Interviewer: The target is ribosome-associated translation inhibitor RaiA from Ancylomarina: MKVNIQAVGFNADVKLEDFVNNRVNKLLKLDDDVTSVEVFLRAEKPSVVENKEVEIKFNIPGGDIFAQKQSKTFEEAVDLAADALKRQITKRKEKLRGK

The starting nanobody, numbered sequentially like the target, is: EVQLVESGGGVVQPGGSLRLSCAASGFTISDYPMYWYRQAAGIERELIASIFRLGMASYVDSVKGRFTISRDNSENTMYLQMNSLRAEDTGLYYCAKNKYGPGGEFYGNRVPVDVWGQGTLVTVSS

Designer: All structures and binding changes here are computed predictions, not measurements.

Interviewer: The first trial is Met56Ile, in the binder's CDR2 loop. The methionine lies against target Glu38, Val39, Phe40, Glu55, Ile56, Lys57 and Phe66. How does the variant fare?

Designer: It fares worse in the prediction, so Met56 stays. No reliable pose emerges, but a shorter, branched side chain may be unable to follow methionine's path across these strands.

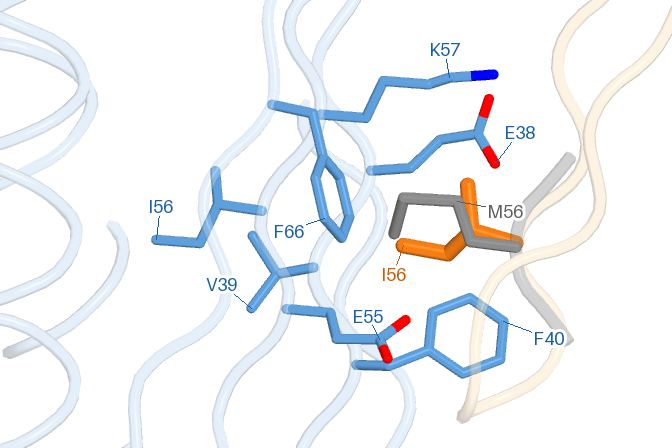
Met56Ile is shown with the old side chain gray, the new one orange and target residues, including Phe40, Lys57 and Phe66, blue. Only one of the repeated predictions is pictured each time, with dashes for its possible hydrogen bonds; the discussion ignores those that don't recur across predictions.

Interviewer: Binder Leu54 rests on target Phe40, Arg42 and Glu55, with a backbone hydrogen bond to that glutamate. Does Leu54Tyr enhance affinity?

Designer: No, predicted affinity is diminished, and the edit is dropped. The binder cannot be placed with confidence; the ring may be too bulky here.

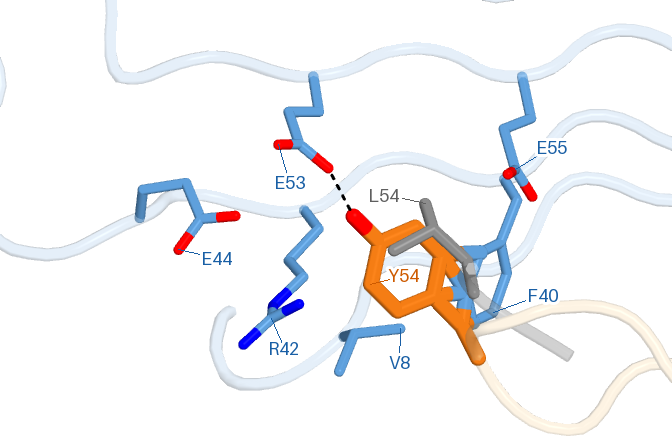
Leu54Tyr is shown near target Phe40, Arg42 and Glu55.

Interviewer: Leu54Tyr+Met56Asp replaces both of those residues lying on target Phe40 and Glu55. True or false: it would boost affinity.

Designer: False; predicted affinity goes down, and neither edit is kept. The pose is uncertain. Aspartate plausibly suits neither the aromatic nor the acidic neighbours, but Leu54Tyr is already unfavorable alone.

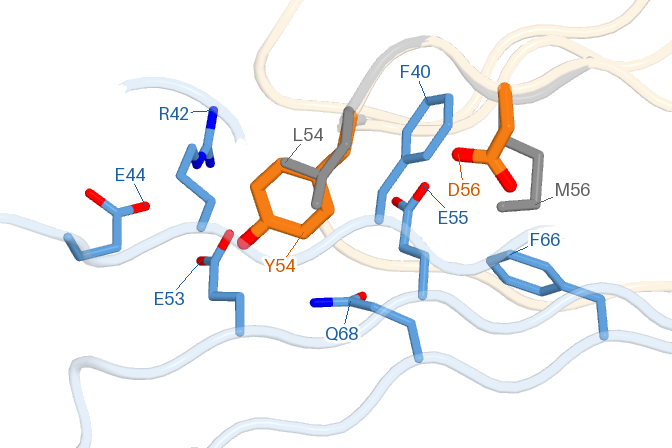
Leu54Tyr+Met56Asp is laid onto the earlier pose, near target Phe40, Glu55 and Phe66.

Interviewer: In the binder's CDR3 loop, Tyr107 leans on Gln88 in a target helix. Would I regret ordering Tyr107Gln?

Designer: Not really; predicted binding is about unchanged, though the starting design stays. Glutamine only grazes Gln88, suggesting that this contact contributes little in this design.

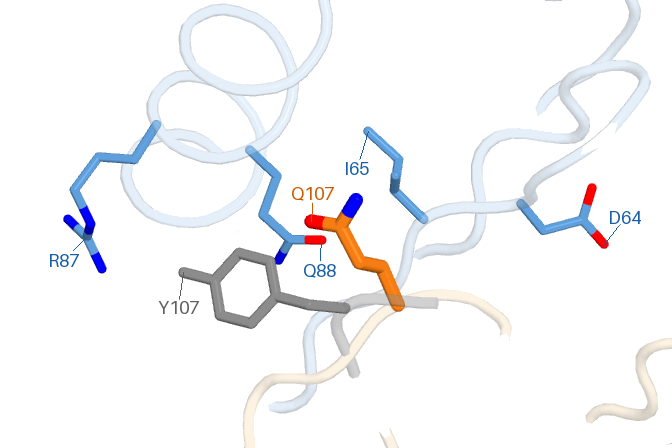
Tyr107Gln is shown near target Ile65, Arg87 and Gln88.

Interviewer: Binder Gly55 just brushes target Phe40 and Glu55. How does Gly55Tyr compare with the best design so far?

Designer: It is predicted to fare worse, so glycine remains. There is no dependable pose to inspect, but the loop may need glycine's small size or backbone freedom.

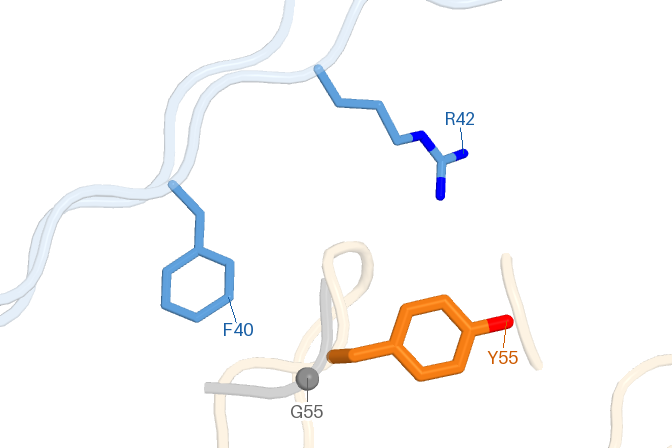
Gly55Tyr is shown beside target Phe40 and Arg42.

Interviewer: Leu54Ile reshapes the side chain on target Phe40, Arg42 and Glu55. Is affinity enhanced?

Designer: Yes, predicted affinity is greatly enhanced, making this the best design so far. Isoleucine keeps leucine's contacts and adds target Val8, Glu53 and Val54. Binder Met56 gains a backbone hydrogen bond to target Glu55, and binder Tyr107 meets target Ile65. Branching nearer the backbone probably fits these strands better and favors an extended conformation.

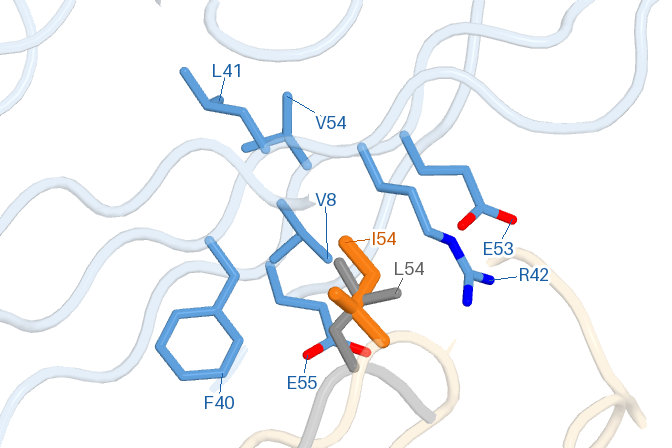
Leu54Ile is shown among target Val8, Phe40, Arg42 and Glu55.

Interviewer: Binder Glu105 forms salt bridges with target Lys69 and Arg87 and touches Ala84. Binder Phe106 meets target Phe66 through packing and a backbone hydrogen bond. True or false: Glu105Asp+Phe106Tyr would boost affinity.

Designer: False; modelled affinity goes down, and both are set aside. Aspartate retains only the Lys69 bridge, and tyrosine only the packing. Binder Gly104 loses its backbone bond to target Gln68, and binder Tyr107 leaves target Ile65. Aspartate may be too short, though the edits are not separated.

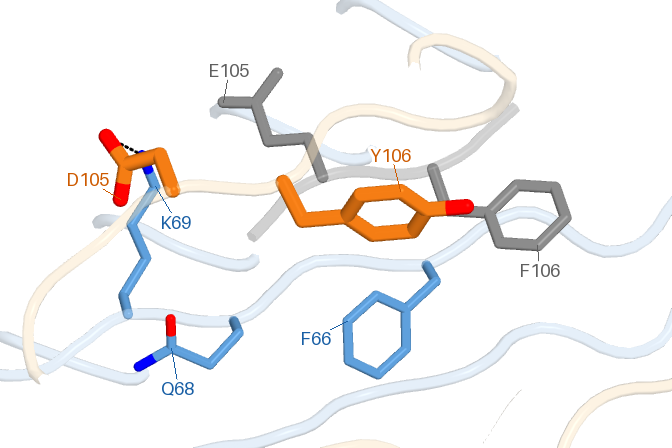
Glu105Asp+Phe106Tyr is shown near target Phe66, Gln68 and Lys69, with the old binder laid onto the new pose.

Interviewer: Ile54Leu+Met56Val changes the binder residues covering the target strands from Val8 across to Phe66. Is that an order I'd regret?

Designer: Probably; predicted binding gets far worse, so Ile54 and Met56 stay. No trustworthy pose results. Restoring leucine undoes a large gain, so valine's share of the loss is unclear.

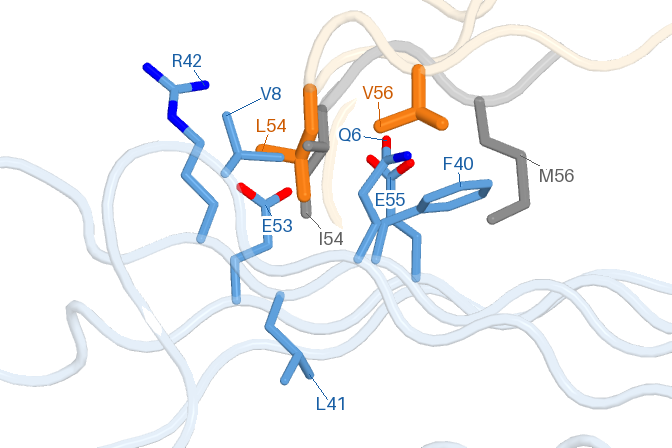
Ile54Leu+Met56Val is shown near target Val8, Phe40 and Glu55.

Interviewer: Binder Gly104 pairs backbone to backbone with target Gln68. How does Gly104Thr fare?

Designer: It fares better in the prediction and is carried forward. Threonine preserves that hydrogen bond and also settles against target Phe66. It likely helps by adding packing with a side chain comfortable in strand geometry.

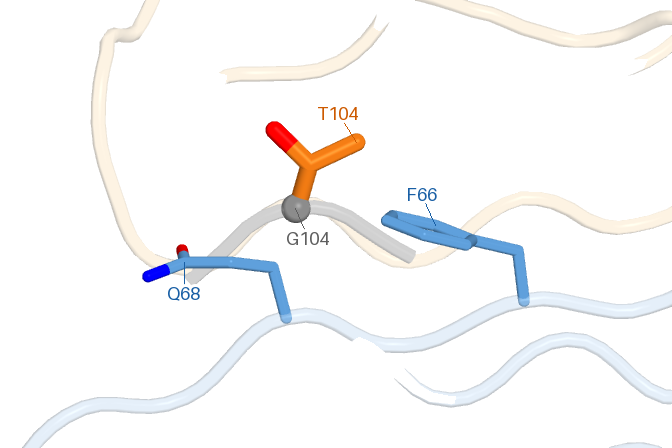
Gly104Thr is shown beside target Phe66 and Gln68.

Interviewer: Binder Pro102 hardly reaches target Gln68 and Gln70, while binder Phe106 now contacts target Asp64 as well as Phe66. Does Pro102Arg+Phe106Tyr enhance affinity?

Designer: Yes, computed affinity is enhanced, and both edits join the best design so far. Arginine forms a salt bridge with target Glu44 and lies along Gln70. Tyrosine keeps the packing and backbone bond with Phe66, but not the Asp64 contact. Binder Arg71 also no longer sits close to the like charge of target Arg42. The new bridge is a plausible cause, but neither edit can be credited alone.

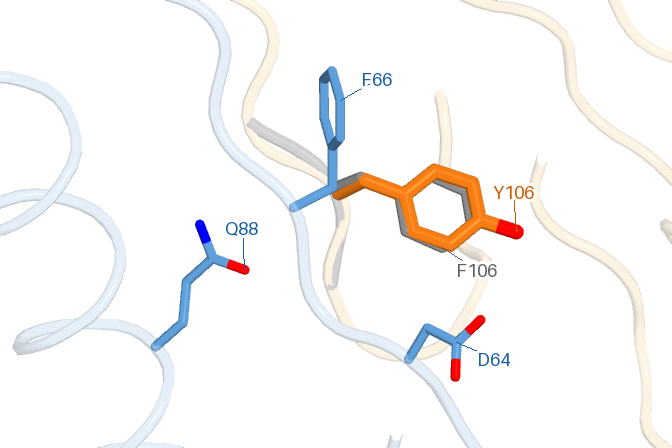
Phe106Tyr is shown near target Asp64, Phe66 and Gln88.

Interviewer: Binder Thr104 touches target Phe66. Binder Tyr107 now lies along target Gln88, Lys91 and Arg92, hydrogen bonding to the Arg92 backbone. True or false: Thr104Asn+Tyr107Val would boost affinity.

Designer: False; expected affinity falls, so neither is adopted. Asparagine holds the backbone bond to target Gln68 but loses Phe66, and valine reaches only Gln88. Reduced packing at either position could explain it.

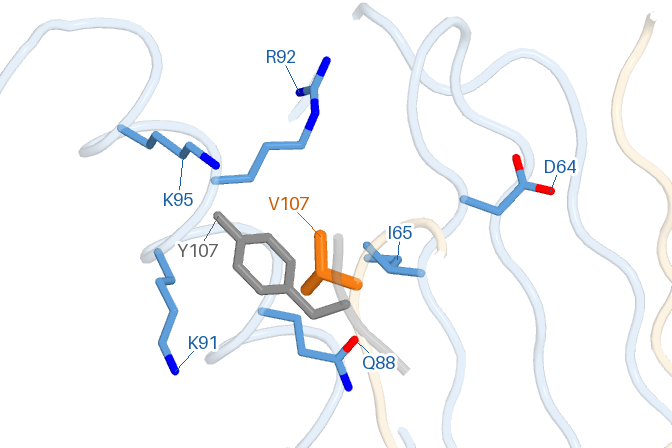
Tyr107Val is shown near target Gln88, Lys91 and Arg92.

Interviewer: Binder Arg53 forms salt bridges with target Glu44 and Glu53 and a backbone bond to Glu55, but sits near the positive Arg42. Binder Ser58 hydrogen bonds to target Asp64. Would I regret Arg53Leu+Ser58Ala?

Designer: Probably; modelled binding gets far worse, and the pair is dropped. Leucine makes only backbone bonds, to target Arg42 and Glu55, and alanine skims target Lys57. Binder Arg102 also loses its Glu44 bridge. The missing polar interactions probably outweigh new contacts by binder Ile54 and Glu105, though each edit's share is unknown.

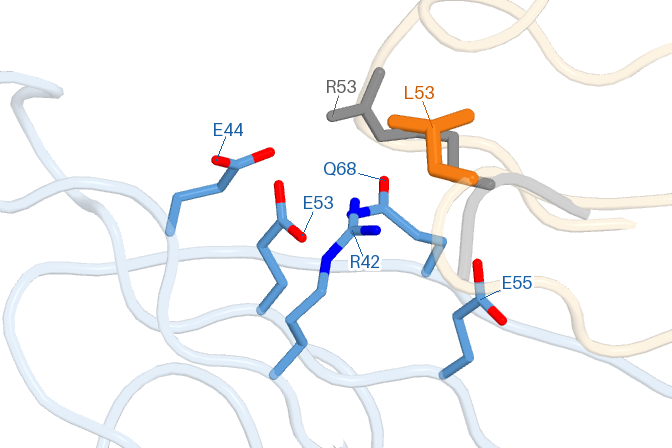
Arg53Leu is shown near target Arg42, Glu44 and Glu53.

Interviewer: Binder Ile54 nestles among target Val8, Phe40, Arg42, Glu53 and Glu55. How does Ile54Asn fare?

Designer: Far worse, by prediction, so isoleucine stays. Asparagine hydrogen bonds to Arg42 but packs only against Phe40 and Glu55, and binder Arg53 and Met56 lose their backbone bonds to Glu55. A polar contact apparently cannot replace the nonpolar fit.

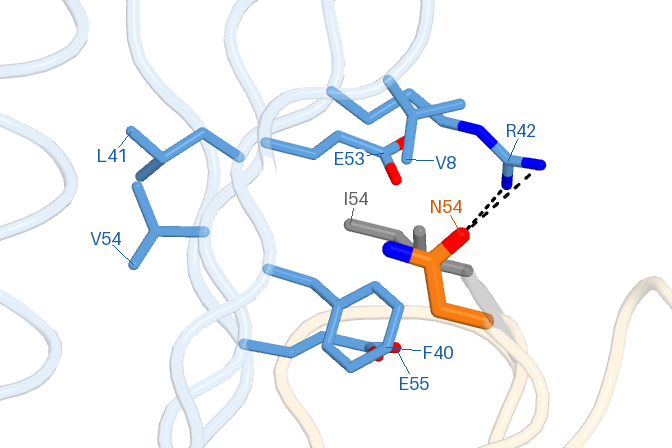
Ile54Asn is shown among target Val8, Phe40, Arg42 and Glu55.

Interviewer: Ile54Asp+Gly103Tyr replaces that same isoleucine and a binder glycine whose backbone bonds to target Gln68. Is affinity enhanced?

Designer: No, predicted affinity is sharply diminished, and neither edit is kept. The pose is unresolved. Burying a negative charge near target Glu53 and Glu55 could be costly, but the tyrosine may contribute too.

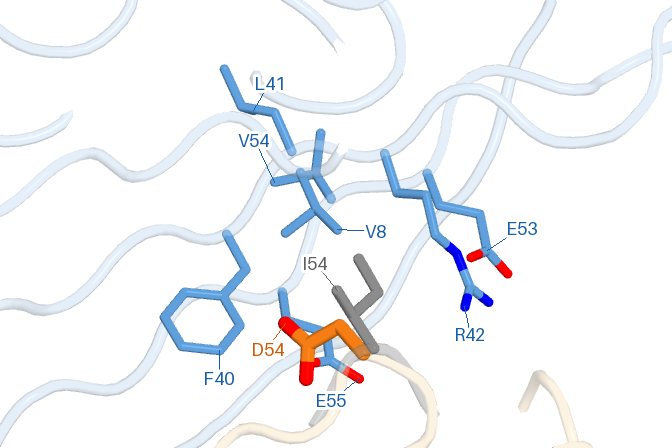
Ile54Asp is laid onto the earlier pose, near target Phe40, Glu53 and Glu55.

Interviewer: True or false: Ser58Tyr, replacing the binder serine bonded to target Asp64, would boost affinity.

Designer: False; computed affinity drops steeply, so serine remains. Tyrosine rests on target Lys57 and gives up the Asp64 bond. Binder Phe52 and Gly108 gain contacts, but binder Met56, Ala57 and Asp61 lose hydrogen bonds to target Glu55, Lys57 and Gly62, respectively. The ring seems to displace this stretch of the binder.

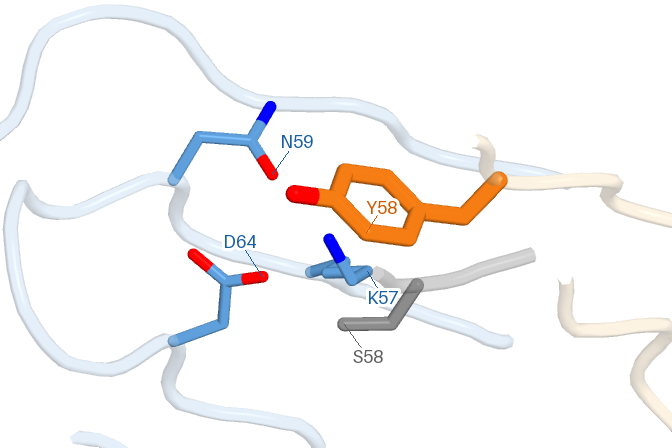
Ser58Tyr is shown beside target Lys57, Asn59 and Asp64.

Interviewer: Would I regret ordering Ile54Tyr, replacing the isoleucine on the target's Val8 and Phe40 patch?

Designer: Probably; predicted binding gets far worse. Tyrosine hydrogen bonds to target Glu44 and Glu53 but loses Val8. Binder Arg102 trades its Glu44 bridge for bonds to the backbone of target Val49 and Glu50, and binder Met56 loses its backbone bond to target Glu55. The ring likely disrupts more than it adds.

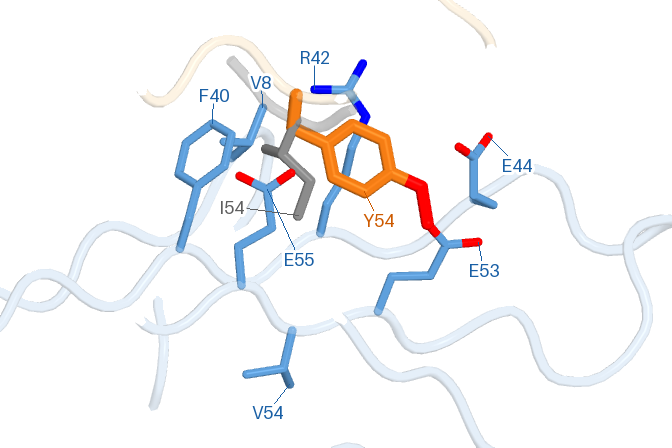
Ile54Tyr is shown among target Val8, Phe40, Glu44 and Glu53.

Interviewer: Which design is best overall?

Designer: Leu54Ile+Pro102Arg+Gly104Thr+Phe106Tyr has a confidently modelled interface and is predicted to bind far better than the start: EVQLVESGGGVVQPGGSLRLSCAASGFTISDYPMYWYRQAAGIERELIASIFRIGMASYVDSVKGRFTISRDNSENTMYLQMNSLRAEDTGLYYCAKNKYGRGTEYYGNRVPVDVWGQGTLVTVSS

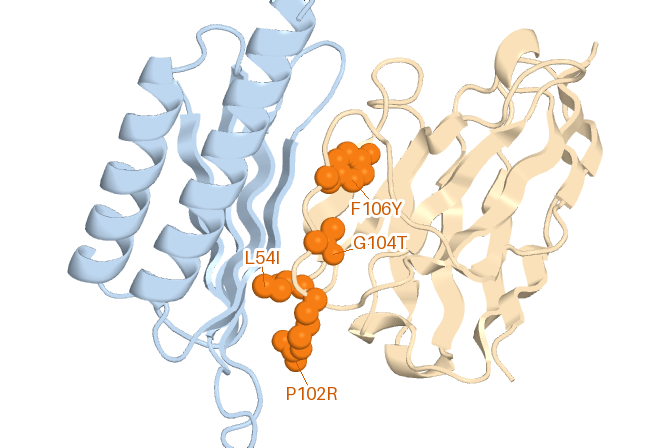
The whole complex is shown with the target pale blue, the binder pale orange and side chains that differ from the start as orange spheres.

Interviewer: What does this target want from a binder?

Designer: The predictions favor backbone hydrogen bonds along the target's strands, supported by closely fitting side chains. In CDR2, that means isoleucine at 54 against target Val8 and Phe40, glycine at 55, and a long, flexible methionine at 56. In CDR3, they favor threonine at 104 against target Phe66.

Less certainly, since the evidence comes from paired edits, they favor binder arginines at 53 and 102 near target Glu44, glutamate at 105 reaching target Lys69 and Arg87, and tyrosine at 107 along the helix. Binder position 106 meets target Phe66 with either aromatic residue tried, and a small serine at 58 bonds to target Asp64.

They disfavor polar or aromatic replacements at binder position 54, isoleucine and perhaps other shorter residues at 56, and bulky rings at 55 or 58, even where the replacement makes new contacts of its own.